# Designing a minibinder for an NlpC/P60 protein

The target is an NlpC/P60 domain-containing protein from Campylobacterales.

Target sequence: MLKKYLFLFLIPLFFTACSYTTNPLVNPNIENIQSDDELTNLLLNHYYEWKGVKYKYGGNSKKGIDCSAFIQKTYITKLNVKIPRTTYYQSRVGKSVAKINAKAGDLVFFKTGKNSRHVGIYLDDGKFMHVSKKKGVIISSLDNIYFKKHFWKIQRVLEEN

Starting binder: MSLPEKVLEALEDFYILAAYLTKQAKSAEAKEFYSKKYNIMQEKIAQWKATKGKLAKEIFNKAIAELRETAAEYPEEISKDAKEDIDELESQL

This is the structural model for those sequences.
């Protein structure tokens, strides 16, 4: 009574689904960015669009956003690059970079508690943008005593081809 | 975020991780393994979206079991972090 239509679905659709070509790493707008200054300006434009947005745990919008969601939103909307949602997973992608070699777009990570991590995006001159629990979306310095003390590592996701 | 959206987020994280682990792989064997994971995760995401977030408890229990099986197939440091996230998600059911 019921099985006549099942074999029409088995053959073509599964092969098509198994062959998806979309790779979250493949369509970066960064190929059109010709300098670190241009990337820094793009990131600063994004900062000004989000400046004043409050911190919200688990938030992902202008009504409130957390640190890793802000990184994810920046990467997808400005650079067309997908990264994981959580700070822990973001810390595991890309290549480790020494602090002195930081470049615009690098992810800067901090250990702020026993099981607490924080992330920002490096801009220039030791400055990074992030979402402060107290101040919302702001720019801070790696040379600030608090961030120097809690510094963990830098990861470079944006690789030159 | 709703519980169905949180499940989707977890599936998408495994999808994105598979893409990066493929790119970062140092052996052809590891590259092939995570490339296959990338394709499998695309299928799992499509299947989850097809439920349209229906709130049947059995559907969420199946999703939790699938997330645990998926996490166990990733490197240990990722699977340990994933276990904690999945335990928290399960506690919301």
């Amino acid at each position: 009574m019921l099985k006549k239509y099942l074999f029409l679905f088995l053959i073509p659709l599964f092969f098509t689904a198994c062959s998806y070509t979309t790779n979250p790493l493949v369509n970066p707008n960064i190929e059109n960015i010709q300098s670190d200054d241009e990337l820094t300006n793009l990131l600063l434009n994004h900062y000004y669009e989000w400046k004043g947005v409050k911190y919200k745990y688990g938030g992902n919008s202008k009504k409130g956003i957390d640190c890793s969601a802000f990184i994810q939103k920046t990467y997808i909307t400005k650079l067309n690059v997908k990264i994981p949602r959580t700070t822990y997973y973001q810390s595991r992608v890309g290549k480790s970079v020494a602090k002195i070699n930081a470049k615009a777009g690098d992810l800067v990570f901090f250990k702020t508690g026993k099981n607490s991590r924080h992330v920002g995006i490096y801009l220039d001159d030791g400055k990074f943008m992030h979402v402060s629990k107290k101040k919302g979306v702001i720019i801070s310095s790696l040379d600030n005593i608090y961030f120097k003390k809690h510094f963990w590592k830098i990861q470079r996701v944006l690789e030159e081809n | 975020m709703s519980l169905p959206e949180k499940v989707l987020e977890a599936l998408e994280d495994f999808y994105i991780l598979a893409a990066y682990l493929t790119k970062q792989a140092k052996s052809a064997e590891a590259k092939e393994f995570y490339s296959k994971k990338y394709n499998i995760m695309q299928e799992k995401i499509a299947q989850w979206k097809a439920t349209k977030g229906k709130l049947a408890k059995e559907i969420f229990n199946k999703a939790i079991a699938e997330l645990r099986e998926t996490a166990a197939e990733y490197p240990e440091e990722i699977s340990k972090d994933a276990k904690e996230d999945i335990d928290e998600l399960e506690s919301q059911l």

All structures here are computer models, and every effect on binding is predicted from them rather than measured.

## The first helix

What happens when the binder's first helix takes I16→A and Y20→V together?

Predicted affinity falls sharply. Binder I16 originally rests against target K82, I83 and P84, while Y20 meets target L25, I83, V93 and V157 and hydrogen-bonds to the K82 backbone. The variant cannot be placed reliably, perhaps because so much nonpolar surface is gone, though neither change is isolated.

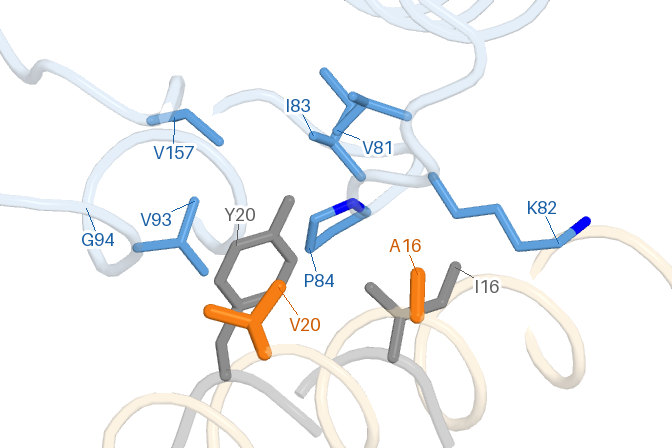
Binder I16→A and Y20→V near target K82, I83, P84 and V93, with old side chains gray, new ones orange and target residues blue. In every panel, a dashed line is a polar contact in that particular model; some don't hold up in repeat predictions, and the text doesn't count them.

How does binder K23→L fare on the starting design?

It underperforms badly in silico. The lysine touches target L25 and forms a salt bridge with target E159. With leucine there is no dependable model of the complex, so the cause remains open.

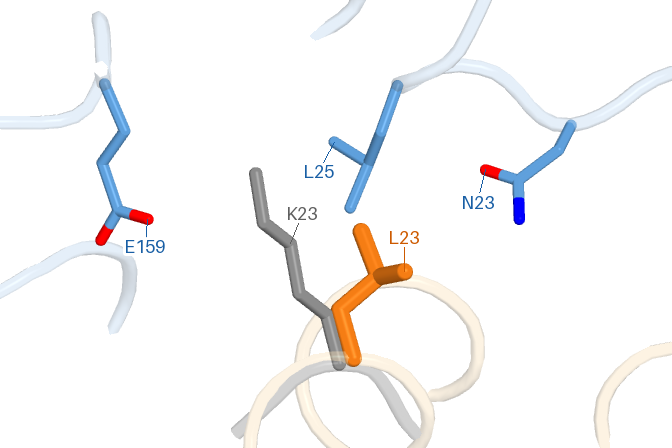
Binder K23→L, overlaid on the earlier pose, near target N23, L25 and E159.

## The edges of the interface

What does E88→F do in the binder's fourth helix?

Predicted affinity rises, and this variant becomes the current lead. The glutamate only grazes target Y57, and the phenylalanine finds no consistent partner. The benefit may be indirect: target Y89 gains a contact with binder F14 and a hydrogen bond with binder D85.

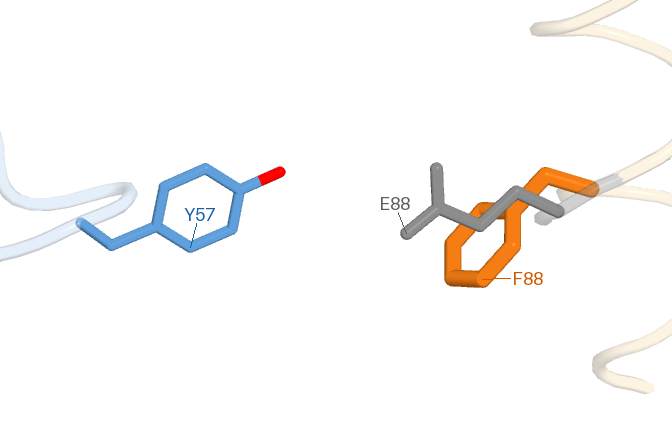
Binder E88→F, shown with target Y57.

And T22→I, in the binder's first helix?

The predicted effect is negative. Neither side chain consistently reaches the target, yet both new interactions with target Y89 vanish, and binder A19 leaves target P24. The contacts do not reveal how the effect spreads.

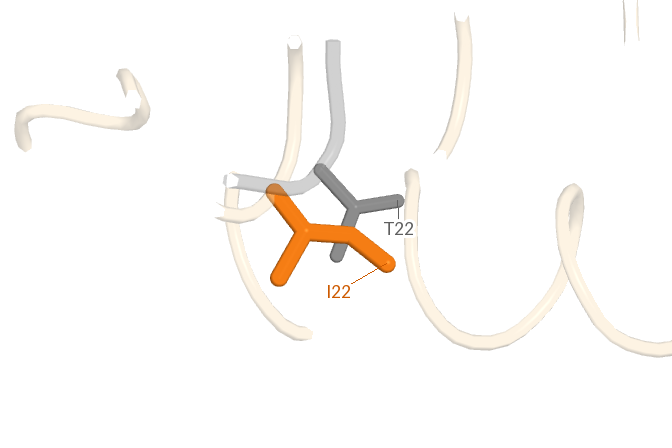
Binder T22→I, with no target residue near enough to draw.

What if the current lead takes K23→L along with W48→Y in its second helix?

Predicted affinity rises greatly, and both changes are carried forward. In place of the lysine's glancing contacts, binder L23 settles against target L25, a natural nonpolar pairing. Binder D13 gains hydrogen bonds to target T86, and binder L17 reaches target R92, although contacts with target P24, K82 and P84 are lost.

Neither W48 nor Y48 steadily touches the target. Since K23→L alone does poorly on the starting design, the difference may depend on binder Y48, F88 or both.

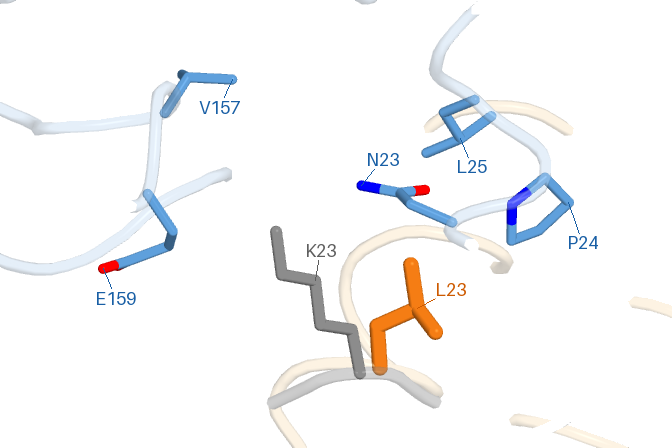
Binder K23→L near target L25, V157 and E159.

## The face spanning target L25 to V93

How does the current lead respond to Y20→A?

Its predicted affinity falls. The tyrosine spans target L25, I83, P84, V93 and V157 and hydrogen-bonds to the K82 backbone, whereas alanine retains only V93. The binder shifts, making some new contacts but losing its D13 bonds to target T86. A methyl group seems too small for this broad patch.

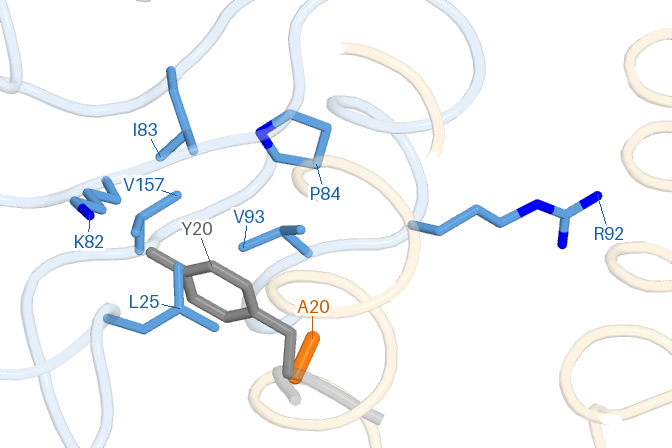
Binder Y20→A among target L25, K82, I83, P84, V93 and V157.

What follows from L23→K and F88→E, which restore two of the binder's starting residues?

The predicted effect is strongly negative. In the current lead, L23 lies against target L25, and F88 now rests on target T86, Y88 and Y89. The returning lysine only brushes the target, and the glutamate has no stable contact. Lost nonpolar packing is a likely cause, but the two changes cannot be separated.

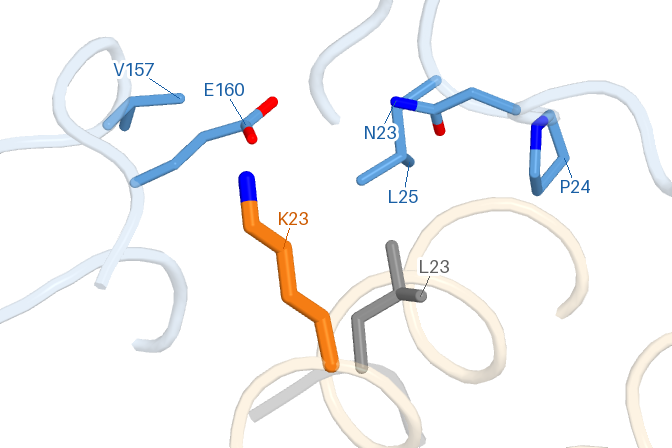
Binder L23→K near target P24, L25 and V157.

How do binder A19→L and L89→M perform as a pair?

They underperform by a wide margin in silico. Binder A19 sits against target L25, while binder L89 hydrogen-bonds through its backbone to target Y89. No trustworthy bound arrangement emerges for the variant. Leucine may crowd position 19, though methionine could also be responsible.

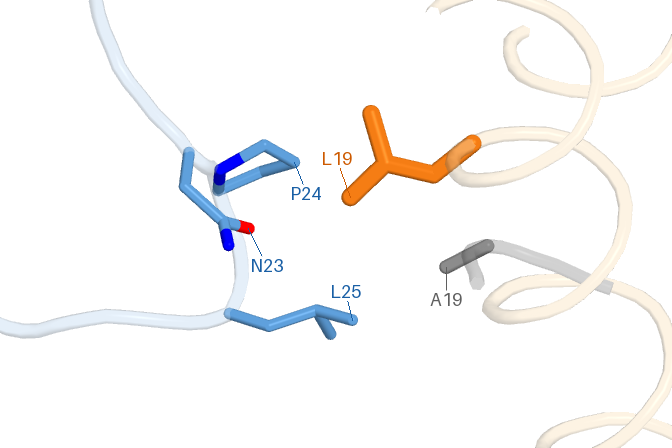
Binder A19→L, overlaid on the earlier pose, near target N23, P24 and L25.

What is the effect of binder L17→K?

Predicted affinity falls steeply. The leucine lies against target Y89 and R92, and the lysine variant has no reliable placement. A positive charge plausibly suits this site poorly because it would sit beside the target's arginine.

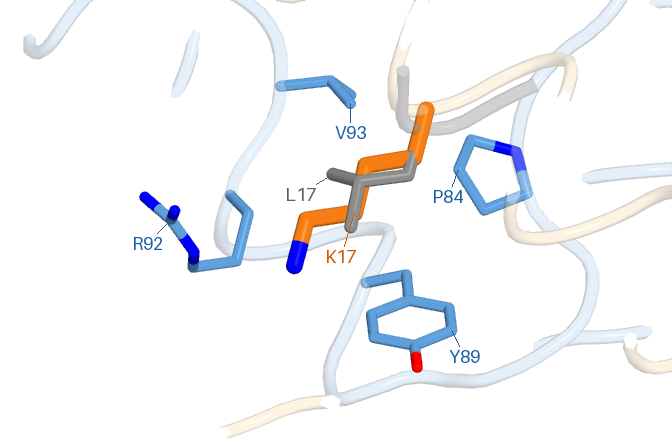
Binder L17→K, overlaid on the earlier pose, near target P84, Y89, R92 and V93.

What about combining A19→F with L23→E in the binder?

This variant falls far short of the current lead in silico. Both old residues touch target L25, and neither replacement holds a contact. The binder moves, and its Y20 loses target L25 and P84. Bulk at 19, charge at 23 or both may disturb the fit.

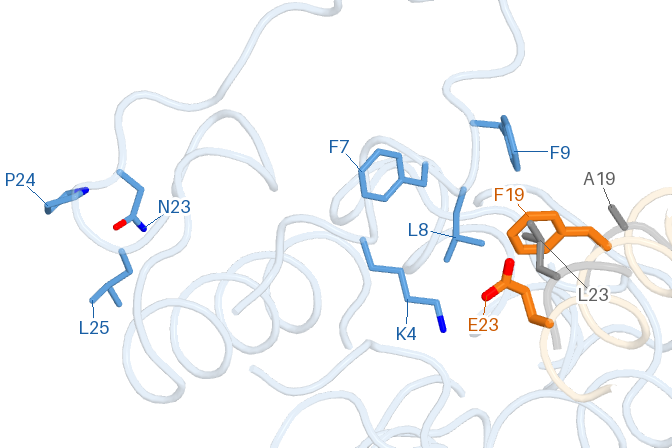
Binder A19→F and L23→E, with target residues including F7, L8, P24 and L25.

## Around target R85, Y89 and R92

Where do binder F14→Y and F88→P take the prediction?

Predicted affinity falls. Either ring at binder position 14 contacts target Y89, but proline keeps only target Y88, giving up T86 and Y89. Binder D13 also loses its bond to the target T86 backbone. Proline covers less surface and tends to disrupt helices, making it a reasonable suspect, although it is not tested alone.

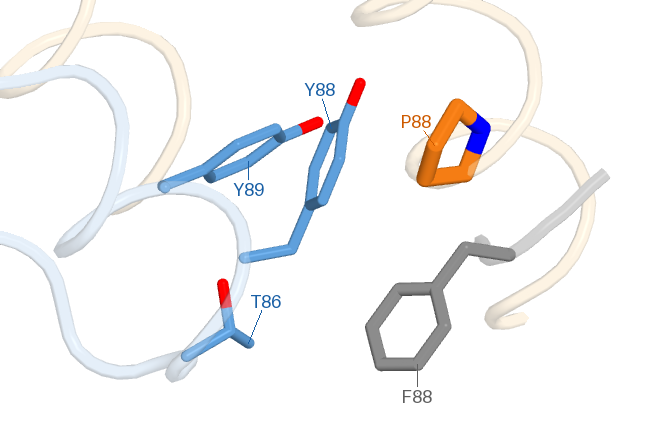
Binder F88→P beside target T86, Y88 and Y89.

How does binder L17→F compare with the current lead?

It outperforms it by a large margin in silico and takes its place. The ring keeps leucine's contacts with target Y89 and R92 and extends to V93, suggesting that a larger, uncharged side chain fills the site better. Nearby contacts rearrange: binder A19 and Y20 reach target V26, while target L25 gains binder Y15 and loses Y20.

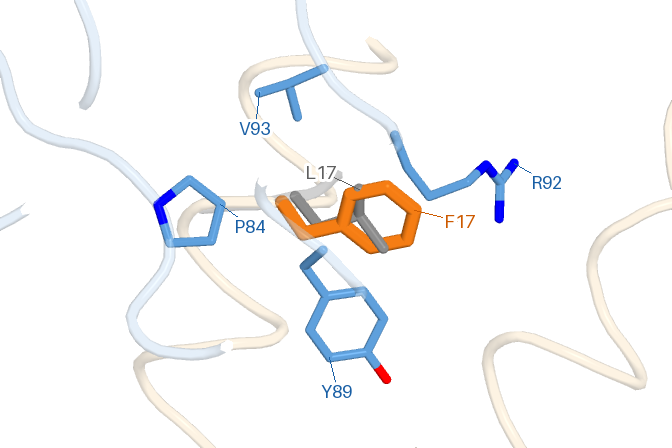
Binder L17→F among target P84, Y89, R92 and V93.

What does F17→R do at the same binder position?

Here predicted affinity falls sharply. Arginine still meets target Y89 and R92, even hydrogen-bonding to the R92 backbone, but it loses V93 and brings two positive charges close together. Repulsion would fit the earlier lysine result as well.

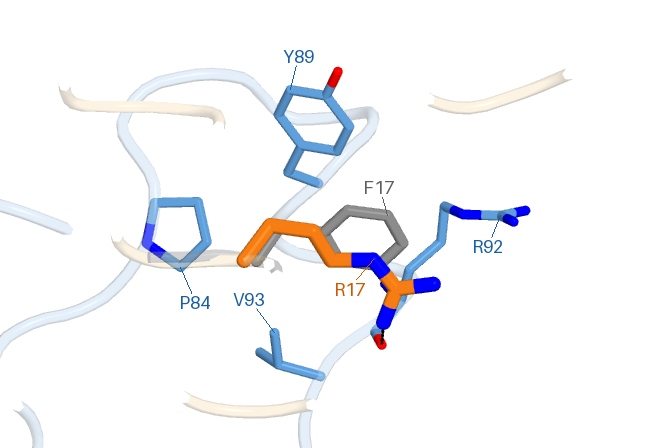
Binder F17→R among target P84, Y89, R92 and V93.

What comes of reversing a charge with binder E84→K?

Predicted affinity is essentially unchanged, and the current lead stays. The glutamate's contact with target Y88 goes, and the lysine lies near target R92. Like charges seem tolerable here, perhaps because this side chain can move toward water.

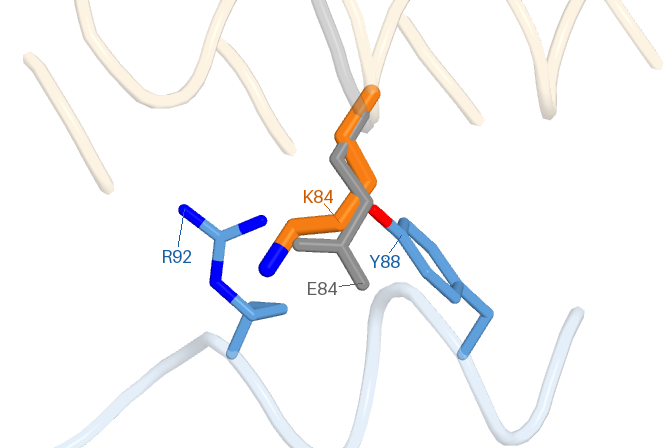
Binder E84→K near target Y88 and R92.

And lengthening an acidic side chain with binder D13→E?

The variant underperforms in silico. Aspartate hydrogen-bonds to the backbones of target R85 and T86 and to the T86 side chain. Glutamate retains only the R85 bond among these, and binder E9 loses its salt bridge to that arginine. The extra methylene probably spoils the bonding geometry.

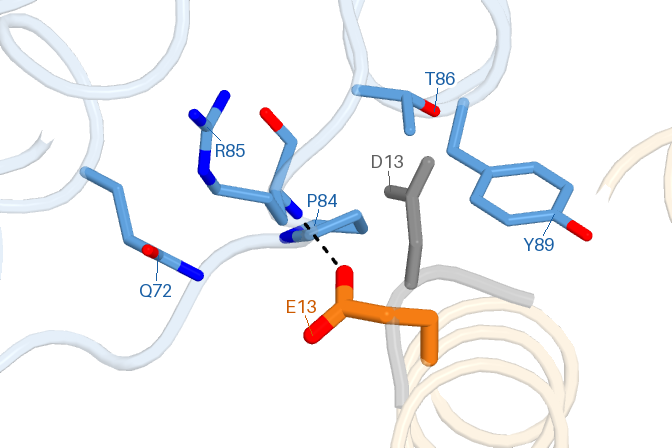
Binder D13→E near target P84, R85, T86 and Y89.

What happens with binder F88→L?

The predicted effect is large and negative. Leucine touches target T86, Y88 and Y89 just as phenylalanine does, so its partners alone do not explain the result. Binder E9 loses target R85, and binder D13 loses its bond to the target T86 backbone. The flat ring may fit the tyrosines in a way that supports these polar contacts.

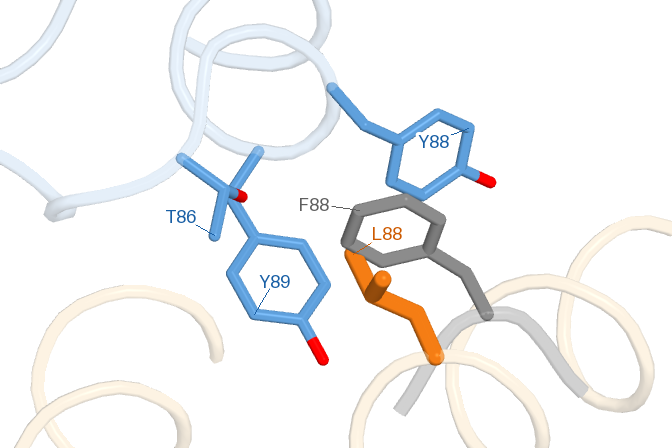
Binder F88→L beside target T86, Y88 and Y89.

## The whole interface

The best design overall carries L17→F, K23→L, W48→Y and E88→F, and its predicted affinity is far above that of the start.

Final binder: MSLPEKVLEALEDFYIFAAYLTLQAKSAEAKEFYSKKYNIMQEKIAQYKATKGKLAKEIFNKAIAELRETAAEYPEEISKDAKEDIDFLESQL

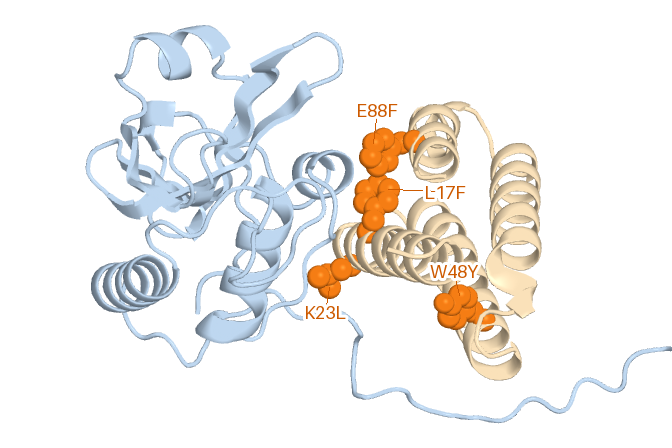
The final complex, with the target pale blue, the binder pale orange and side chains that differ from the start as orange spheres.

The predictions favor aromatic residues at three binder positions: F17 against target Y89, R92 and V93; Y20 across target P84, V93 and V157, with a hydrogen bond to the K82 backbone; and F88 against target T86, Y88 and Y89. They also favor the short acid D13 on the binder, bonding to target R85 and T86. Modelled salt bridges join binder E9 to target R85, and binder D81 and D85 to target R92, though these are not tested directly.

Near the target loop from L25 to P28, the favored binder has a small A19 and a nonpolar L23. Support for both comes from paired changes, and the gain with L23 appears only alongside binder Y48 and F88. The predictions argue against a positive charge at binder position 17, a small residue at 20, a longer acid at 13, isoleucine at 22 and loss of the ring at 88.